The target was an SMI1/KNR4 family protein from Actinomycetes, or possibly one domain of it. Its binding site lay mostly on helices and neighbouring loops, where hydrophobic side chains sat among polar and charged ones.

Target sequence: MKERLTWPVLLGMAISTKGEMEQQGNYLGGVTLPREKAAELAVVDFERSIGEVLPSSYRSFLLHANGWEEFFYTMDLFGLPELLGRGKWRHASFLLQTYSDEGDLCDSGLEIDGLIPVAANQGRDLVVTVREGWPGAGATVWFDGGVIGRFSDFQEFFEHVVDMERAYLARGSSKP

The starting binder was a nanobody of 112 residues: EVQLVESGGGLVQAGGSLRLSCVASGITFGNGLVAWYRQPPGNERDWVATIYGDNTEYADSVKGRFTVSRDNAKNTLYLQMNSLEPEDTATYYCWDFKRNIWGQGTLVTVSS

Predicted structure:
Amino acid sequence: MKERLTWPVLLGMAISTKGEMEQQGNYLGGVTLPREKAAELAVVDFERSIGEVLPSSYRSFLLHANGWEEFFYTMDLFGLPELLGRGKWRHASFLLQTYSDEGDLCDSGLEIDGLIPVAANQGRDLVVTVREGWPGAGATVWFDGGVIGRFSDFQEFFEHVVDMERAYLARGSSKP
Amino acid sequence: EVQLVESGGGLVQAGGSLRLSCVASGITFGNGLVAWYRQPPGNERDWVATIYGDNTEYADSVKGRFTVSRDNAKNTLYLQMNSLEPEDTATYYCWDFKRNIWGQGTLVTVSS
């Protein structure tokens, strides 16, 4: 079994990576911090209201960070406020329906009723996770006009973004 | 087969009150997550209020004036709108999280 990093370690790595980008004068977007963790009772109340538990990887993220605004360029990682209708949820809901109407979900083996948006911007970026009780529960898919990434769960998606940022840092700024 | 039907809209003077209803068929609201949105003329649909379990959340623009509630015996979501302002003029929509479905809307016009 491959050993996974814990959320405190991953969040620390993401924060440190963005700090390094800021020091280099990097232009991958603003440098922001994750929100304070969700209270466990708040997560339980939400799950009761939707009649299911959240996929474990995303649920665990919420217990360490209740979302993260501008996590990657203008993309927000959603916390409970967004799932309740605030912020970029309206646009994410619109994108989900649009991708469904255009056949992108079906082409990807996904059903709209089995998905929860977990990240989005105000453009075409949408990240969804498969709900518990559906085939492939926890699988996470990133859309930008079509599928641009498939992940086993939310944590793998998060790690992918950190890896992209670290690869960018390794190339360095070309400002002589 | 699943349907949300809003009612209770109409013309009201500023300062007045209205109660909107949303009746569900084909699903049961229960303690589930349901919300009100509104679309002002010529504008995009905006979030108004959400009820989930015993909890409620409100957009800042309506907080203190609007109250969301439900009656599970009637499978009905309500929005009590008090101290109405011309800026509250919009088509009001009911939305269900579980099925991601919307009602047809009910028009509220607030005259000055």

Residues are numbered sequentially along each chain, without an antibody numbering scheme. Every structure and binding effect described here was predicted by computation rather than measured.

At the start, all three of the binder's CDR loops and part of its framework met the target. Between them they touched a hydrophobic group of target residues (F46, I50, L84 and W89), two serines (S49 and S93) and three arginines (R86, R90 and R131).

The first round made the substitution R99K in CDR3, where the arginine had only grazed the target's D113. Versus the starting design, the variant was predicted to be the stronger binder. The lysine formed a salt bridge with D113, so the same positive charge was probably better placed on the shorter side chain. R99K entered the working design.

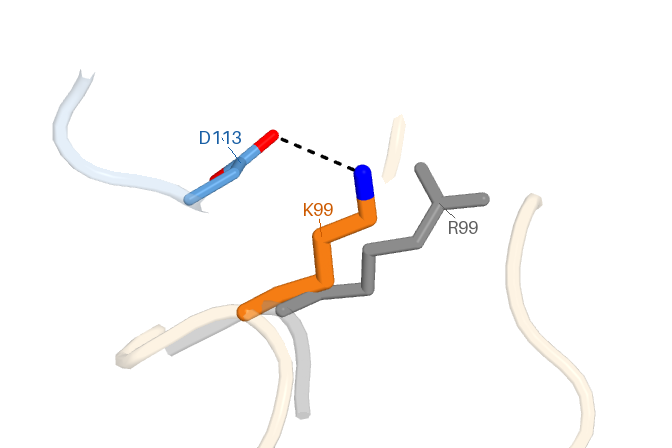
R99K beside the target's D113, with the old side chain gray, the new one orange and target residues blue. In every panel, a dashed line is a polar contact in that particular model; the description keeps to bonds found in a majority of the models.

Next came Y52D in CDR2, replacing a tyrosine that rested against the target's F46, S49 and L84. With this substitution, the complex was expected to form far less readily. No reliable binding pose emerged. A small, charged aspartate was probably a poor substitute for a ring lying on a largely nonpolar surface.

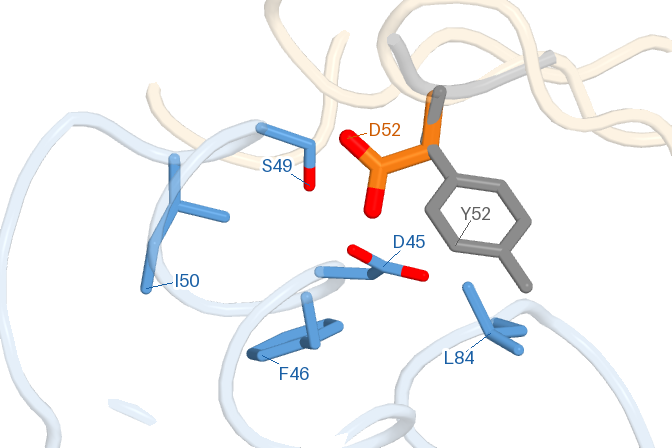
Y52D overlaid on the earlier pose, near the target's D45, F46, S49, I50 and L84.

Y52M replaced the same tyrosine, again lying against the target's F46, S49 and L84. The computed effect was a large loss of affinity, and the binder could not be placed with confidence. Methionine is hydrophobic but flexible, which suggested that nonpolar character alone was insufficient here.

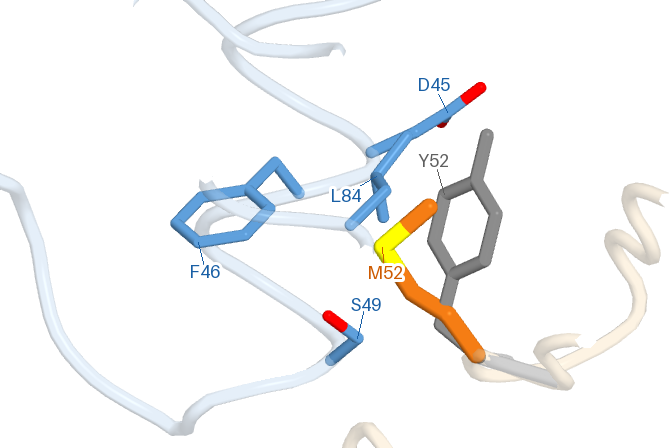
Y52M overlaid on the earlier pose, near the target's D45, F46, S49 and L84.

In CDR3, F97S replaced a phenylalanine nestled against the target's F46, I50 and W89. The variant was predicted to bind much worse. Its position on the target was uncertain, presumably because a small, polar serine could not fill the hydrophobic space the ring had occupied.

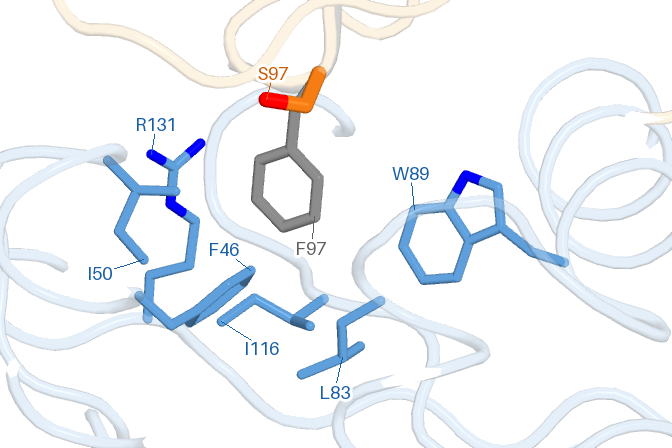
F97S among the target's F46, I50, L83, W89, I116 and R131.

Y52L returned to the CDR2 tyrosine and its contacts with the target's F46, S49 and L84. Compared with the working design, this was expected to be a far weaker binder. It gave no dependable pose. Leucine, like methionine, offers hydrocarbon without a flat ring or a hydroxyl, so the tyrosine's particular shape probably mattered.

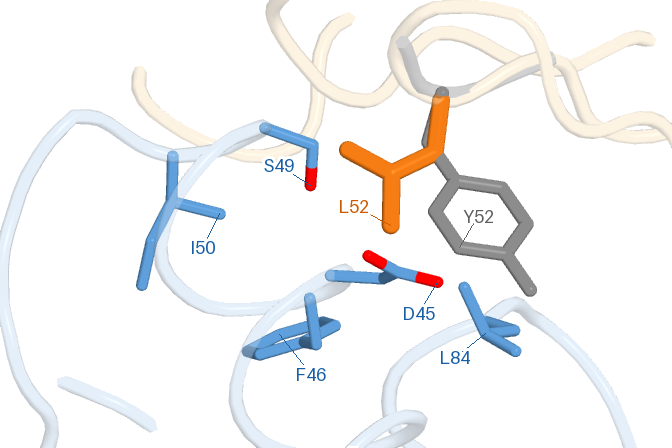
Y52L overlaid on the earlier pose, near the target's D45, F46, S49, I50 and L84.

L33V shortened a CDR1 leucine that touched the target's F46, I50 and L84 and shared a backbone hydrogen bond with its S49. The complex was predicted to form more readily. Valine kept only F46 and L84, but the interface shifted around it. The binder's Y37 met the target's G85, its F97 reached L83, and its G53 made a backbone hydrogen bond to S49, while its W47 and Y58 lost hydrogen bonds. The smaller side chain may have let the surfaces settle together better. L33V was carried forward.

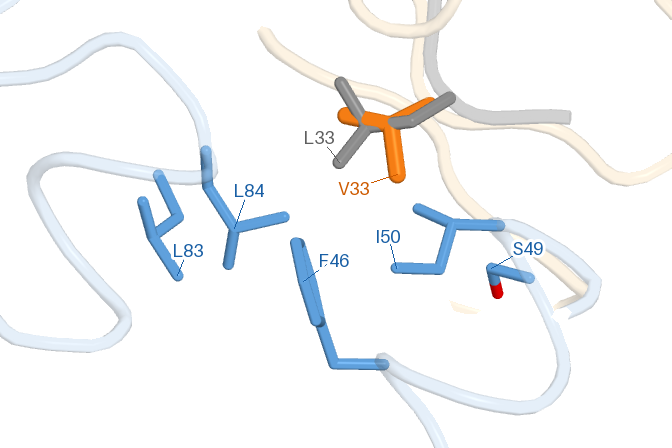
L33V among the target's F46, S49, I50, L83 and L84.

D54G removed a CDR2 aspartate that had no lasting contact with the target. As modelled, the substitution was roughly neutral for affinity. Glycine made no steady contact either, consistent with a position outside the interface, and the working design kept its aspartate.

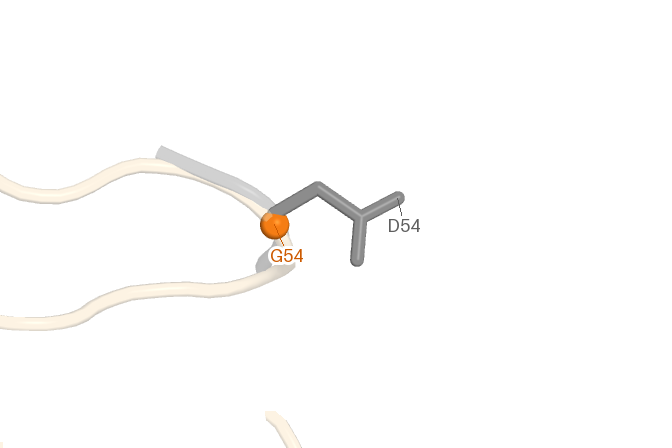
D54G, with no target residue close enough to be drawn.

G32P altered a CDR1 glycine that just brushed the target's S49. The variant was predicted to bind far worse. Proline also only brushed S49, but the binder's V33, Y52 and N100 lost their packing on the target's L84, S49 and S93, respectively. New contacts from its V33 and K98 apparently did not compensate. Proline restricts the backbone and may have forced the loop into a less suitable shape.

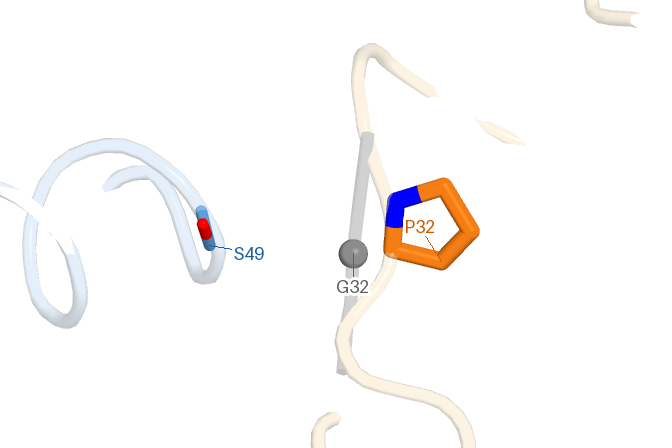
G32P beside the target's S49.

V33T changed the binder's valine lying against the target's F46 and L84. Relative to the working design, it was computed to be a much weaker binder, with no convincing pose. Threonine is nearly valine's shape but trades a methyl for a hydroxyl. Since both leucine and valine had been accommodated, burying that polar group was the likely problem.

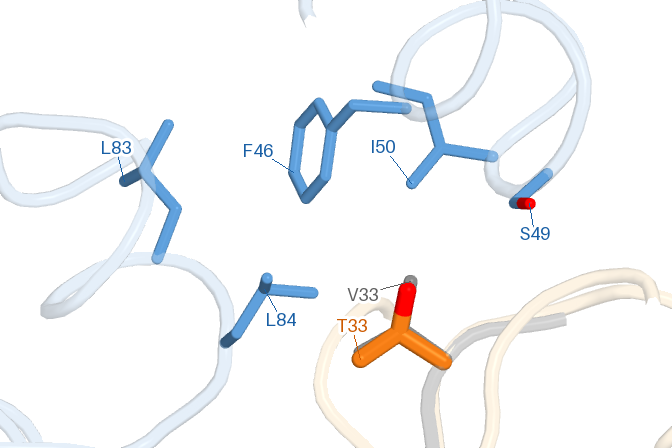
V33T overlaid on the earlier pose, near the target's F46, S49, I50, L83 and L84.

T50L replaced a CDR2 threonine that both leaned on the target's L84 and hydrogen-bonded to its backbone. The complex was expected to form much less readily, and no trustworthy arrangement was found. Leucine's side chain cannot make that bond, and its extra bulk may also have crowded the site.

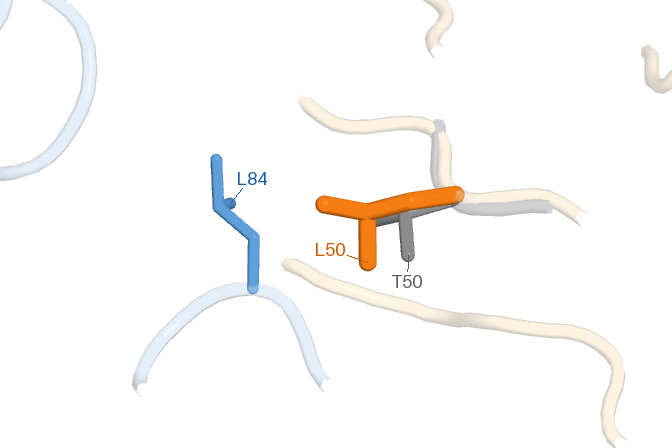
T50L overlaid on the earlier pose, beside the target's L84.

F97I revisited the CDR3 phenylalanine, which now touched the target's F46, I50, L83 and W89. The prediction was a large reduction in affinity. Isoleucine reached only W89. The binder also lost the salt bridge from its K99 to the target's D113 and the hydrogen bond from its framework W102 to S93. The broad ring probably both filled the site and steadied nearby contacts.

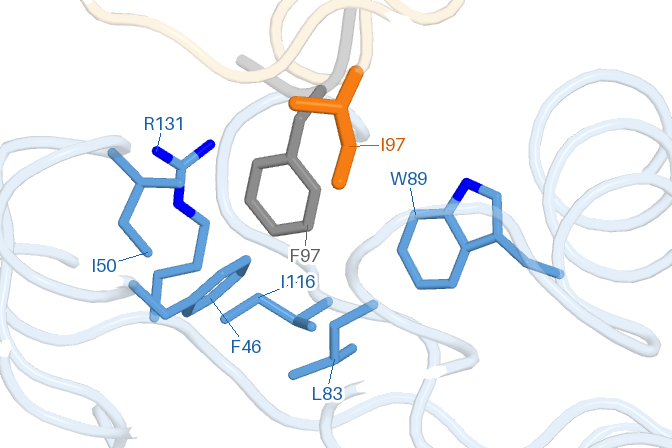
F97I among the target's F46, I50, L83, W89, I116 and R131.

F97H put a different ring against the same target residues, F46, I50, L83 and W89. This variant was predicted to bind worse. Histidine kept W89 and hydrogen-bonded to the backbone of L83, while the binder's Y52 gained contacts with the target's D45 and F46. The bonds from the binder's K99 and W102 disappeared again. The setback was milder than with serine or isoleucine, suggesting that a flat ring helped but was best large and nonpolar.

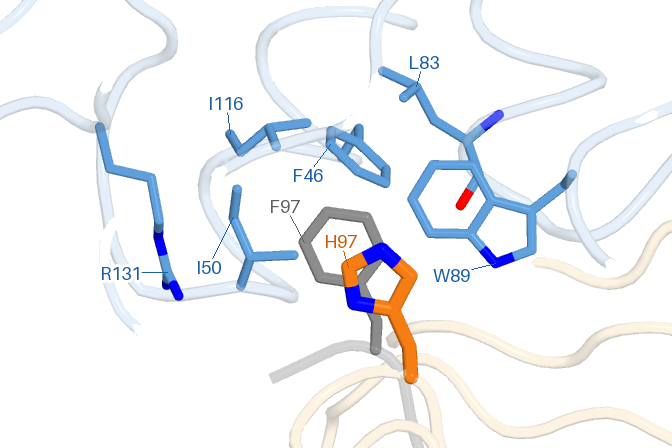
F97H among the target's F46, I50, L83, W89, I116 and R131.

N100S shortened a CDR3 asparagine that sat against the target's S93 and hydrogen-bonded to it. Against the working design, the variant was modelled as the weaker binder. Serine only skimmed the target's S93, L96 and Q97, and the binder's W102 also lost its bond to S93. The new side chain was probably too short.

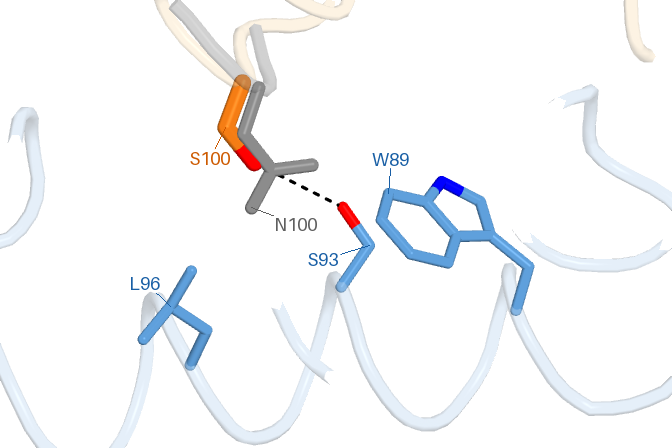
N100S near the target's W89, S93 and L96.

Y52N replaced the CDR2 tyrosine, by then resting on the target's S49 and L84. The complex was predicted to form far less readily, and its pose was unresolved. Charged, hydrophobic and neutral polar replacements had all fared badly, pointing to a need for the aromatic side chain, although no other ring was tried here.

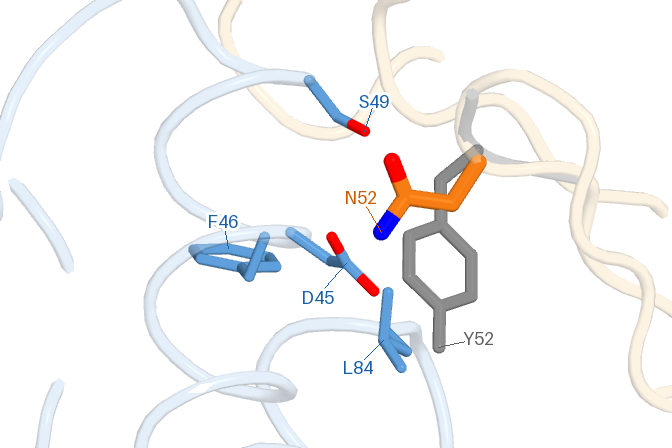
Y52N overlaid on the earlier pose, near the target's D45, F46, S49 and L84.

V34S changed a CDR1 valine that had no persistent contact with the target. The substitution was computed to enhance affinity. Serine made no steady contact either, but the binder's K99 now packed against the target's D113 and its W102 against F94, while its F97 left L83. The effect was presumably indirect, and these contacts did not clearly explain it. V34S joined the working design.

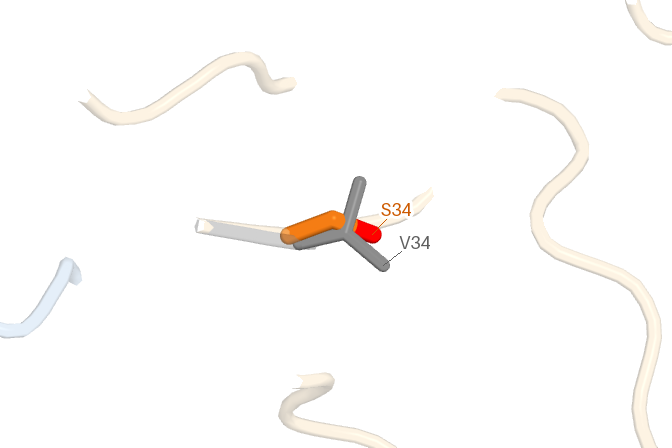
V34S, with no target residue near enough to be shown.

N55S replaced a CDR2 asparagine in glancing contact with the target's D45. The variant was expected to bind about equally well. Serine had no regular partner, so that marginal contact probably contributed little. The asparagine stayed.

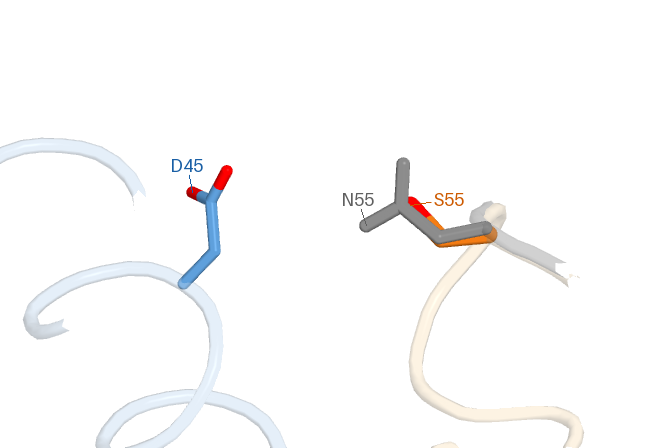
N55S near the target's D45.

N100Q lengthened the CDR3 asparagine that touched and hydrogen-bonded to the target's S93. Versus the working design, it was predicted to be the weaker binder. Glutamine lay against the target's L96 instead, and the binder's W102 lost contact with the target's F94. Both a shorter and a longer polar residue had missed the hydrogen bond, so asparagine's reach probably suited S93.

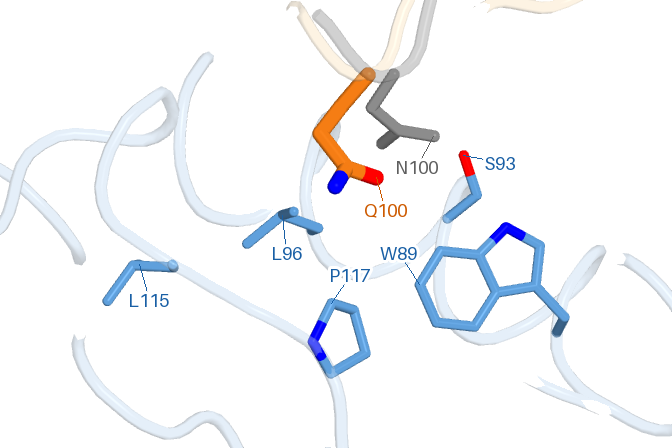
N100Q near the target's W89, S93, L96, L115 and P117.

The best design overall carried R99K, L33V and V34S. It was predicted to bind far better than the starting nanobody, with a confidently modelled interface.

Final sequence: EVQLVESGGGLVQAGGSLRLSCVASGITFGNGVSAWYRQPPGNERDWVATIYGDNTEYADSVKGRFTVSRDNAKNTLYLQMNSLEPEDTATYYCWDFKKNIWGQGTLVTVSS

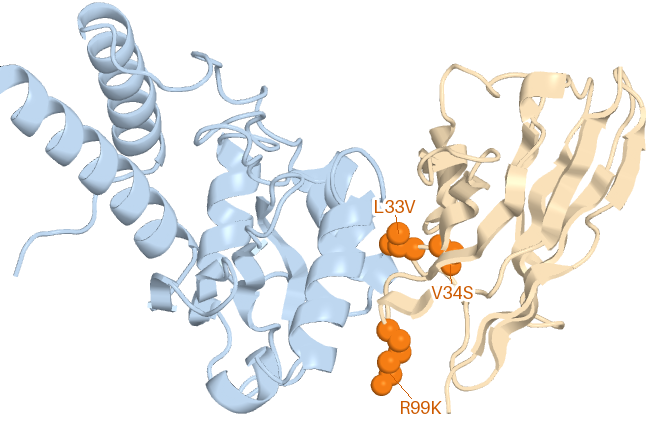
The final complex, with the target pale blue, the binder pale orange and side chains that differ from the start as orange spheres.

For this target, the predictions favored well-fitted nonpolar side chains over its hydrophobic patch. The binder did best with phenylalanine at 97 against the target's F46, I50, W89 and I116, tyrosine at 52 against S49 and L84, and a compact valine at 33 against F46 and L84.

Around that core, they favored polar residues of suitable length: the binder's T50 for the backbone of the target's L84, its N100 for S93 and its K99 for D113. Serine was preferred to valine at binder position 34, while 54 and 55 tolerated the substitutions tried. The binder's Y37, E44, R45, W47, W95, K98 and W102 also made contacts but were never varied.

The changes to avoid in the binder were giving up the tyrosine at 52 or the phenylalanine at 97, adding a polar group at 33, placing proline at 32 or leucine at 50, and shortening or lengthening the asparagine at 100.